The starting design is a 124-residue nanobody that rests its CDR2 and CDR3 loops against the β-strands of its target, the UPF0738 protein GTNG_0708 from Geobacillus thermodenitrificans. All structures and outcomes described here are computed predictions, untested by experiment.

Target sequence: MSNKVTVERAERKDGRLWLYADNVPVPLVHVTPKRHMLVDSDALAFVYILETDDRFLYVIIPKQWWPELKAAFAEGEPIWLESEGMALELEQFGEELAYLLENIRDNANYGETFEQAVQEVFFAE

Starting nanobody: QWQLVESGGGLVQAGGSLRLSCTASGRTSSPDLMGWYRQTAGNEREWVAYIFIRGLTSYADSVKGRFTISRDNAKNTVYLQMNSLKPEDTAVYYCAAGTISLILSPDFEESLSWGQGTPVTVSS

Backbone model:
Amino acid sequence: MSNKVTVERAERKDGRLWLYADNVPVPLVHVTPKRHMLVDSDALAFVYILETDDRFLYVIIPKQWWPELKAAFAEGEPIWLESEGMALELEQFGEELAYLLENIRDNANYGETFEQAVQEVFFAE
Amino acid sequence: QWQLVESGGGLVQAGGSLRLSCTASGRTSSPDLMGWYRQTAGNEREWVAYIFIRGLTSYADSVKGRFTISRDNAKNTVYLQMNSLKPEDTAVYYCAAGTISLILSPDFEESLSWGQGTPVTVSS
Repeated sequence: MSNKVTVERAERKDGRLWLYADNVPVPLVHVTPKRHMLVDSDALAFVYILETDDRFLYVIIPKQWWPELKAAFAEGEPIWLESEGMALELEQFGEELAYLLENIRDNANYGETFEQAVQEVFFAE
Repeated sequence: QWQLVESGGGLVQAGGSLRLSCTASGRTSSPDLMGWYRQTAGNEREWVAYIFIRGLTSYADSVKGRFTISRDNAKNTVYLQMNSLKPEDTAVYYCAAGTISLILSPDFEESLSWGQGTPVTVSS
């Protein structure tokens, strides 16, 4: 089964950013947030890592939800994943996003398209 | 794709230690993921450990507490420190590397770059 959990909807509500997904293969009570993010530059997505018993799950946050990420990040709001009526905080999300944003600038390894997309959403004037 | 060259395999007595290394070349960027698999005769290749570019690690239960994976991104090199070796650790050890996009694909393992393997024999 896929280890990819794609965010299908995001909304800011009650001081949190909620990320919704309907394809999480296990109940969220059995999932540990790993406090770790990566970039999928080809897919224009941020990836937050979760762990089950002995494998990773990858929460995929495509560019369409980045405006919501920017807004939550600016206000220091925690990020929560919701699936099947269960909820899980994606711990250290803000810290990980800040690290990635700083390291994407001036880093040719991410590619021009990805760097431009980040610039347009997170650093636009 | 990266070209991967392993080293450090050999013959060791049970309870001993070995350190494997694997250097990735052919591209200037570091792989998002590097790791080790192993294979015994007549069996499918078995995952041993992964390390992500930012240092997150994961281990198979059979090696947890005995093996340590680490990486040097400036040298595009991954290491596997294998301690408290047992005869059942005898296998050919393969280095693997890939990008996040490949890790997320349905054909993940087929899409990785693979080394040629380095044999490890643990004698009683």

Residues are numbered sequentially along each chain, not by an antibody scheme. In CDR2, Phe52, Leu56 and Ser58 together cover a largely hydrophobic patch around target Leu38, Ile49 and Phe56, while the nanobody's Arg54 reaches Glu96 on a target helix. In CDR3, Ile100, Ile103 and Leu104 lie over the area around target Asp40 and Tyr58, and Ser101 hydrogen-bonds to target Asp40 and Asp42. Each new design makes one or more swaps in the template, meaning the best nanobody so far.

The first design, p.Phe52Leu + p.Phe108Tyr, is about level with the template by the score. Leu52 keeps target Ile49 and Phe56 but no longer reaches target Leu38 or Tyr58. In CDR3, Tyr108 hydrogen-bonds to target Asn3, where phenylalanine had no lasting contact. These changes bring no net benefit, and neither swap is kept.

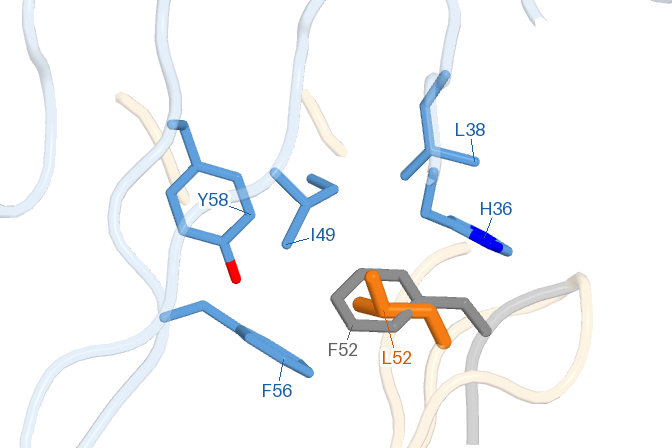
The p.Phe52Leu swap, with the old side chain in gray, the new one in orange, and target His36, Leu38, Ile49, Phe56 and Tyr58 in blue. These views use one predicted model apiece and draw its polar contacts as dashes; the description keeps to bonds found in a majority of the models.

The design p.Leu56Tyr + p.Leu104Thr is inferior by the score. Tyr56 stays against target Lys34, His36 and Phe56 but loses Ile49, and the shorter Thr104 retains target Lys4 and Tyr58 while giving up Asp40 and Ile60. Both swaps shed hydrophobic contact, so this comparison alone cannot assign the cost to either.

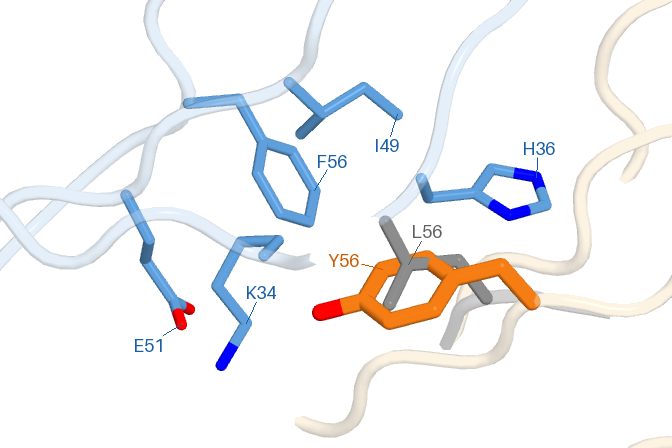
The p.Leu56Tyr swap beside target Lys34, His36, Ile49, Glu51 and Phe56.

With p.Arg54Asn, the design is inferior to the template. Asparagine preserves the hydrogen bond to the backbone of target Met37 and the contact with Leu38, but the salt bridge to target Glu96 and the packing against Tyr99 disappear. A short, neutral side chain probably cannot link strand and helix as arginine does.

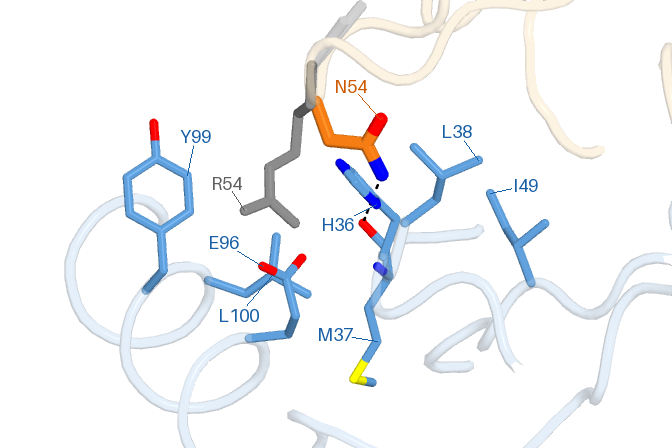
The p.Arg54Asn swap with target Met37, Leu38, Glu96 and Tyr99.

On its own, p.Phe52Leu leaves the score essentially unchanged. Leucine again touches only target Ile49 and Phe56, while nearby Ser58 of the nanobody gains a hydrogen bond to target Glu51. The aromatic ring appears dispensable, but the starting design remains the template.

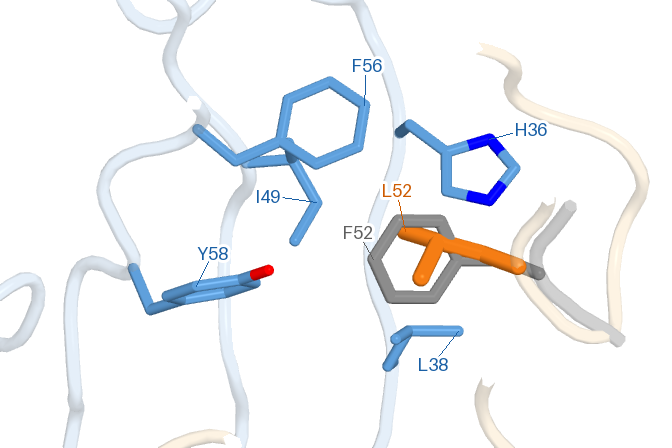
The p.Phe52Leu swap among target Leu38, Ile49, Phe56 and Tyr58.

The pair p.Phe52Leu + p.Leu102Asp is superior by the score and becomes the template. Leu52 makes the same contacts as it does alone, and CDR3 position 102 has no persistent target partner before or after. Since p.Phe52Leu alone is neutral, the gain points to Asp102, although the contacts do not explain it. One possibility is that a charged residue suits this loop position better than a hydrophobic one left facing water.

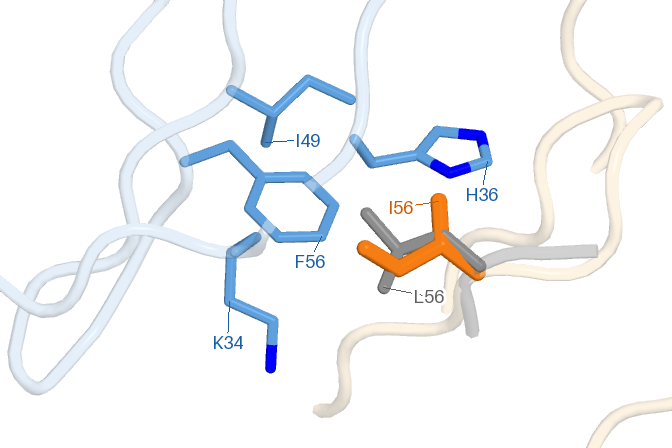
The p.Phe52Leu swap with target His36, Leu38, Ile49, Phe56 and Tyr58.

Applied to this new template, p.Arg54Asn is again inferior. The hydrogen bond to target Met37 survives, but target His36, Glu96 and Tyr99 drop out of contact. The same result in two backgrounds strengthens the inference that arginine's reach and charge matter.

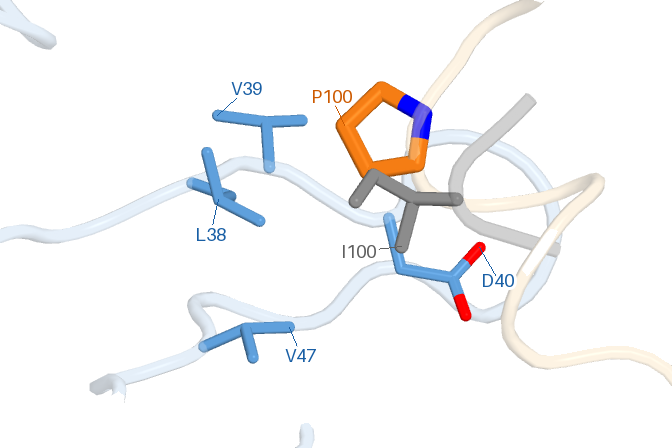
The p.Ile100Pro swap near target Leu38, Val39, Asp40 and Val47.

Two designs made from the starting nanobody come before those last two in the sequence of swaps. In one, p.Leu56Ile is inferior by the score. Leu56 lies against target Lys34, His36, Ile49 and Phe56, whereas the isoleucine variant cannot be placed reliably, so its contacts are unknown. Branching next to the backbone may fit this site poorly.

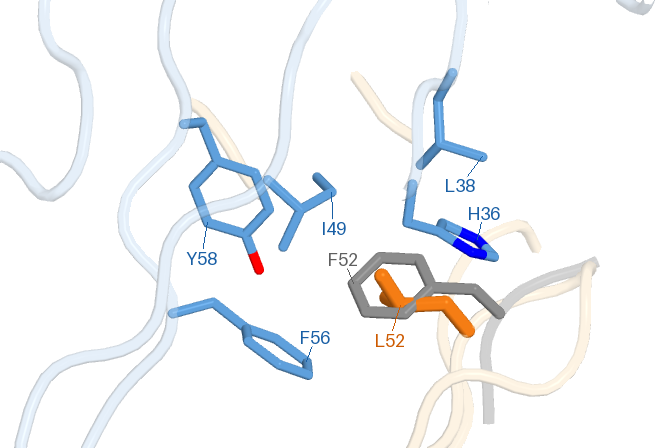
The p.Phe52Leu swap beside target Leu38, Ile49, Phe56 and Tyr58.

In the other, p.Ile100Pro is far inferior. Ile100 touches target Leu38 and Asp40, but with proline the prediction settles on no trustworthy arrangement. Proline restricts the backbone and lacks an amide hydrogen, so it may distort CDR3. Neither swap is kept, and the template carries Leu52 and Asp102.

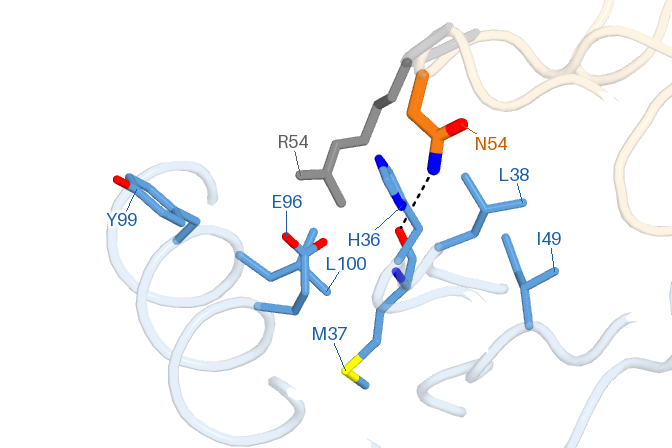
The p.Arg54Asn swap near target His36, Met37, Glu96 and Tyr99.

By the score, p.Tyr50Val + p.Ser58Asn is on a par with the template. In CDR2, Val50 settles against target Phe56, which tyrosine only grazed. Asn58 also touches that ring but loses serine's hydrogen bond to target Glu51. The effects may cancel or may both be small, and the template stands.

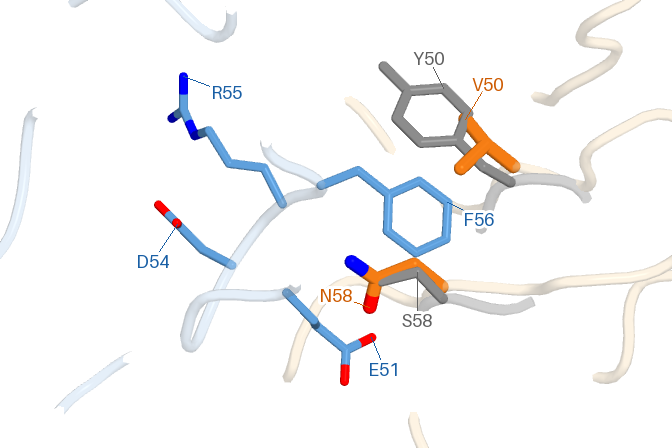
The p.Tyr50Val + p.Ser58Asn swaps with target Glu51, Asp54, Arg55 and Phe56.

The swap p.Ser101Arg makes no appreciable difference. In this template Ser101 only brushes target Asp40 and Asp42, whereas arginine forms a salt bridge with the latter. The costs of shedding water and ordering a flexible side chain may offset the attraction, and the swap is not retained.

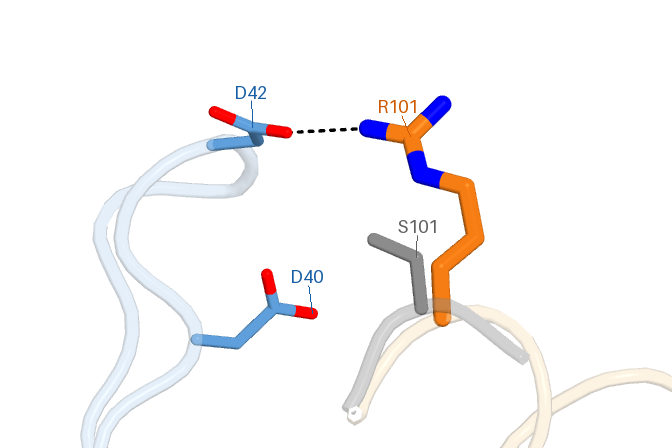
The p.Ser101Arg swap beside target Asp40 and Asp42.

Introducing p.Ile103Tyr gives an inferior design. Tyrosine maintains isoleucine's contact with target Tyr58 and adds a hydrogen bond to target Asn3, so the contacts do not account for the decline. The larger ring may be harder for CDR3 to accommodate.

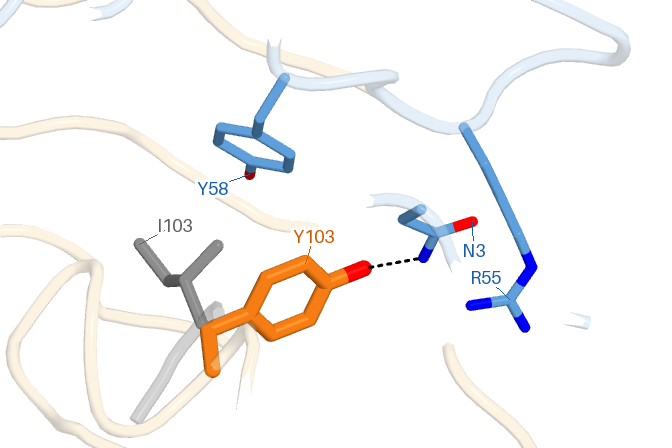
The p.Ile103Tyr swap with target Asn3, Arg55 and Tyr58.

The reversion p.Leu52Phe is roughly equal to the template, so Leu52 stays. The ring regains target Leu38 and Tyr58, while the nanobody's Arg54 loses its packing against target His36 and Leu38. Either hydrophobic residue seems to serve at position 52, which further supports Asp102 as the source of the earlier gain.

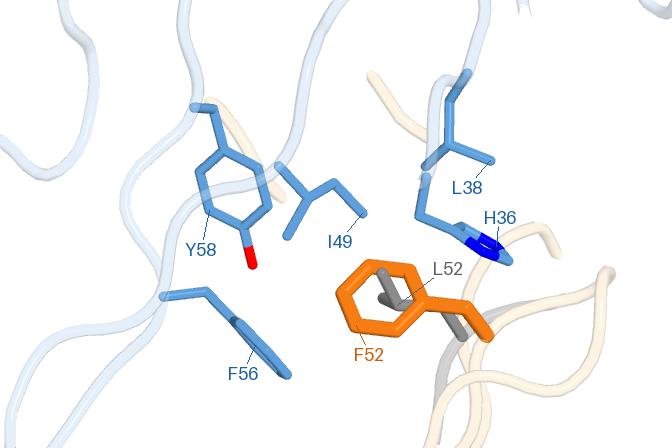
The p.Leu52Phe swap among target His36, Leu38, Ile49, Phe56 and Tyr58.

The design with p.Ser58Arg is superior by the score and is carried forward. Serine offered a hydrogen bond to target Glu51 and contact with Phe56. Arginine keeps that ring contact, forms a salt bridge with target Glu51, lies along target Asp54 and Arg55, and hydrogen-bonds to the backbone of that aspartate. Its length and positive charge appear well matched to this acidic turn between strands.

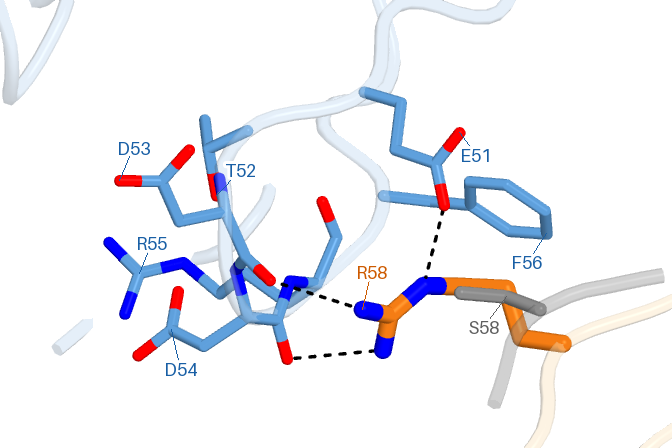
The p.Ser58Arg swap beside target Glu51, Asp53, Asp54, Arg55 and Phe56.

Combining p.Arg54Phe + p.Leu104His yields a far inferior design. The nanobody adopts a different pose: Phe54 meets target Tyr58 instead of the region around Met37 and Glu96, and His104 leaves target Lys4, Tyr58 and Ile60 to hydrogen-bond with the backbone of target Arg35. Losing Arg54 plausibly contributes, but the effects of the two swaps cannot be separated.

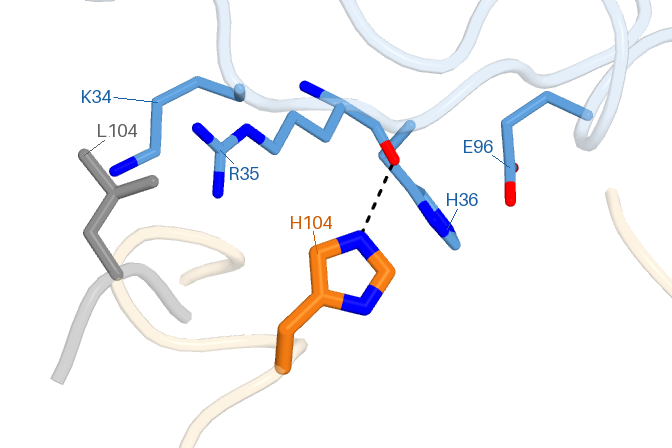
The p.Leu104His swap, with the old binder laid onto the new pose, near target Lys34, Arg35, His36 and Glu96.

Made alone, p.Leu104Thr is superior by the score and is kept. Threonine holds target Lys4 and Tyr58 and gives up Ile60. Elsewhere in the nanobody, the Ile103 backbone gains a hydrogen bond to target Asn3, and Leu52 reaches target Leu38, so the smaller side chain may let the loops settle differently. This casts suspicion on Tyr56 in the earlier p.Leu56Tyr + p.Leu104Thr design, although the template has changed since then.

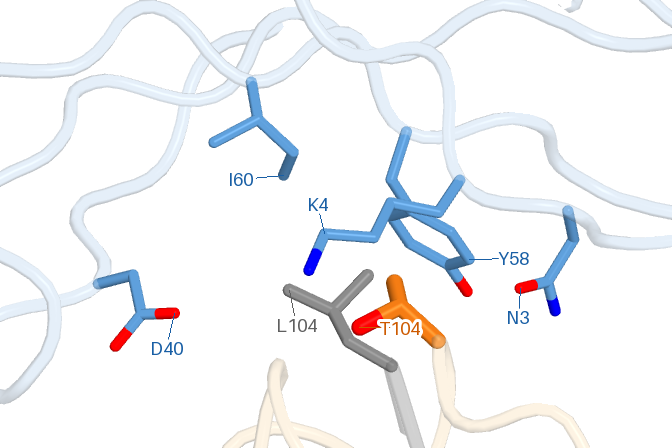
The p.Leu104Thr swap with target Asn3, Lys4, Asp40, Tyr58 and Ile60.

The best design overall is p.Phe52Leu + p.Ser58Arg + p.Leu102Asp + p.Leu104Thr. It is far superior to the start by the score, and its interface is predicted with confidence.

Final nanobody: QWQLVESGGGLVQAGGSLRLSCTASGRTSSPDLMGWYRQTAGNEREWVAYILIRGLTRYADSVKGRFTISRDNAKNTVYLQMNSLKPEDTAVYYCAAGTISDITSPDFEESLSWGQGTPVTVSS

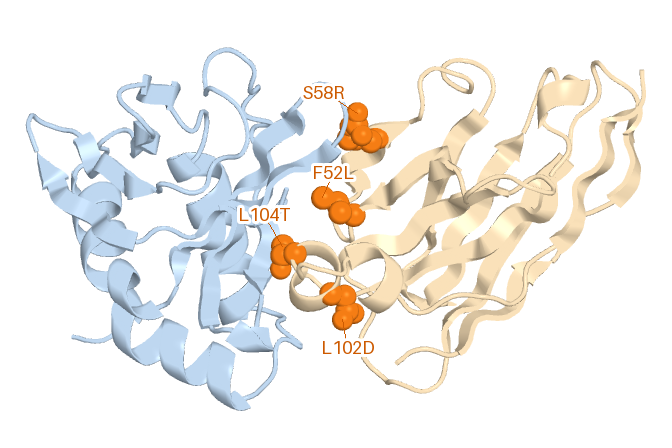
The whole final complex, with the target in pale blue, the nanobody in pale orange and the side chains that differ from the start as orange spheres.

Against this target, the predictions favor a hydrophobic CDR2 center flanked by long, positive side chains. Leucine or phenylalanine at 52 and leucine at 56 cover target Ile49 and Phe56. Arg54 joins target Met37 and Glu96, and Arg58 engages target Glu51 and the adjoining turn. In CDR3, they favor isoleucine at 100 and 103 and a small threonine at 104 around target Tyr58, with aspartate at the noncontacting position 102. They weigh against replacing Arg54, and against isoleucine or probably tyrosine at 56, proline at 100 and tyrosine at 103.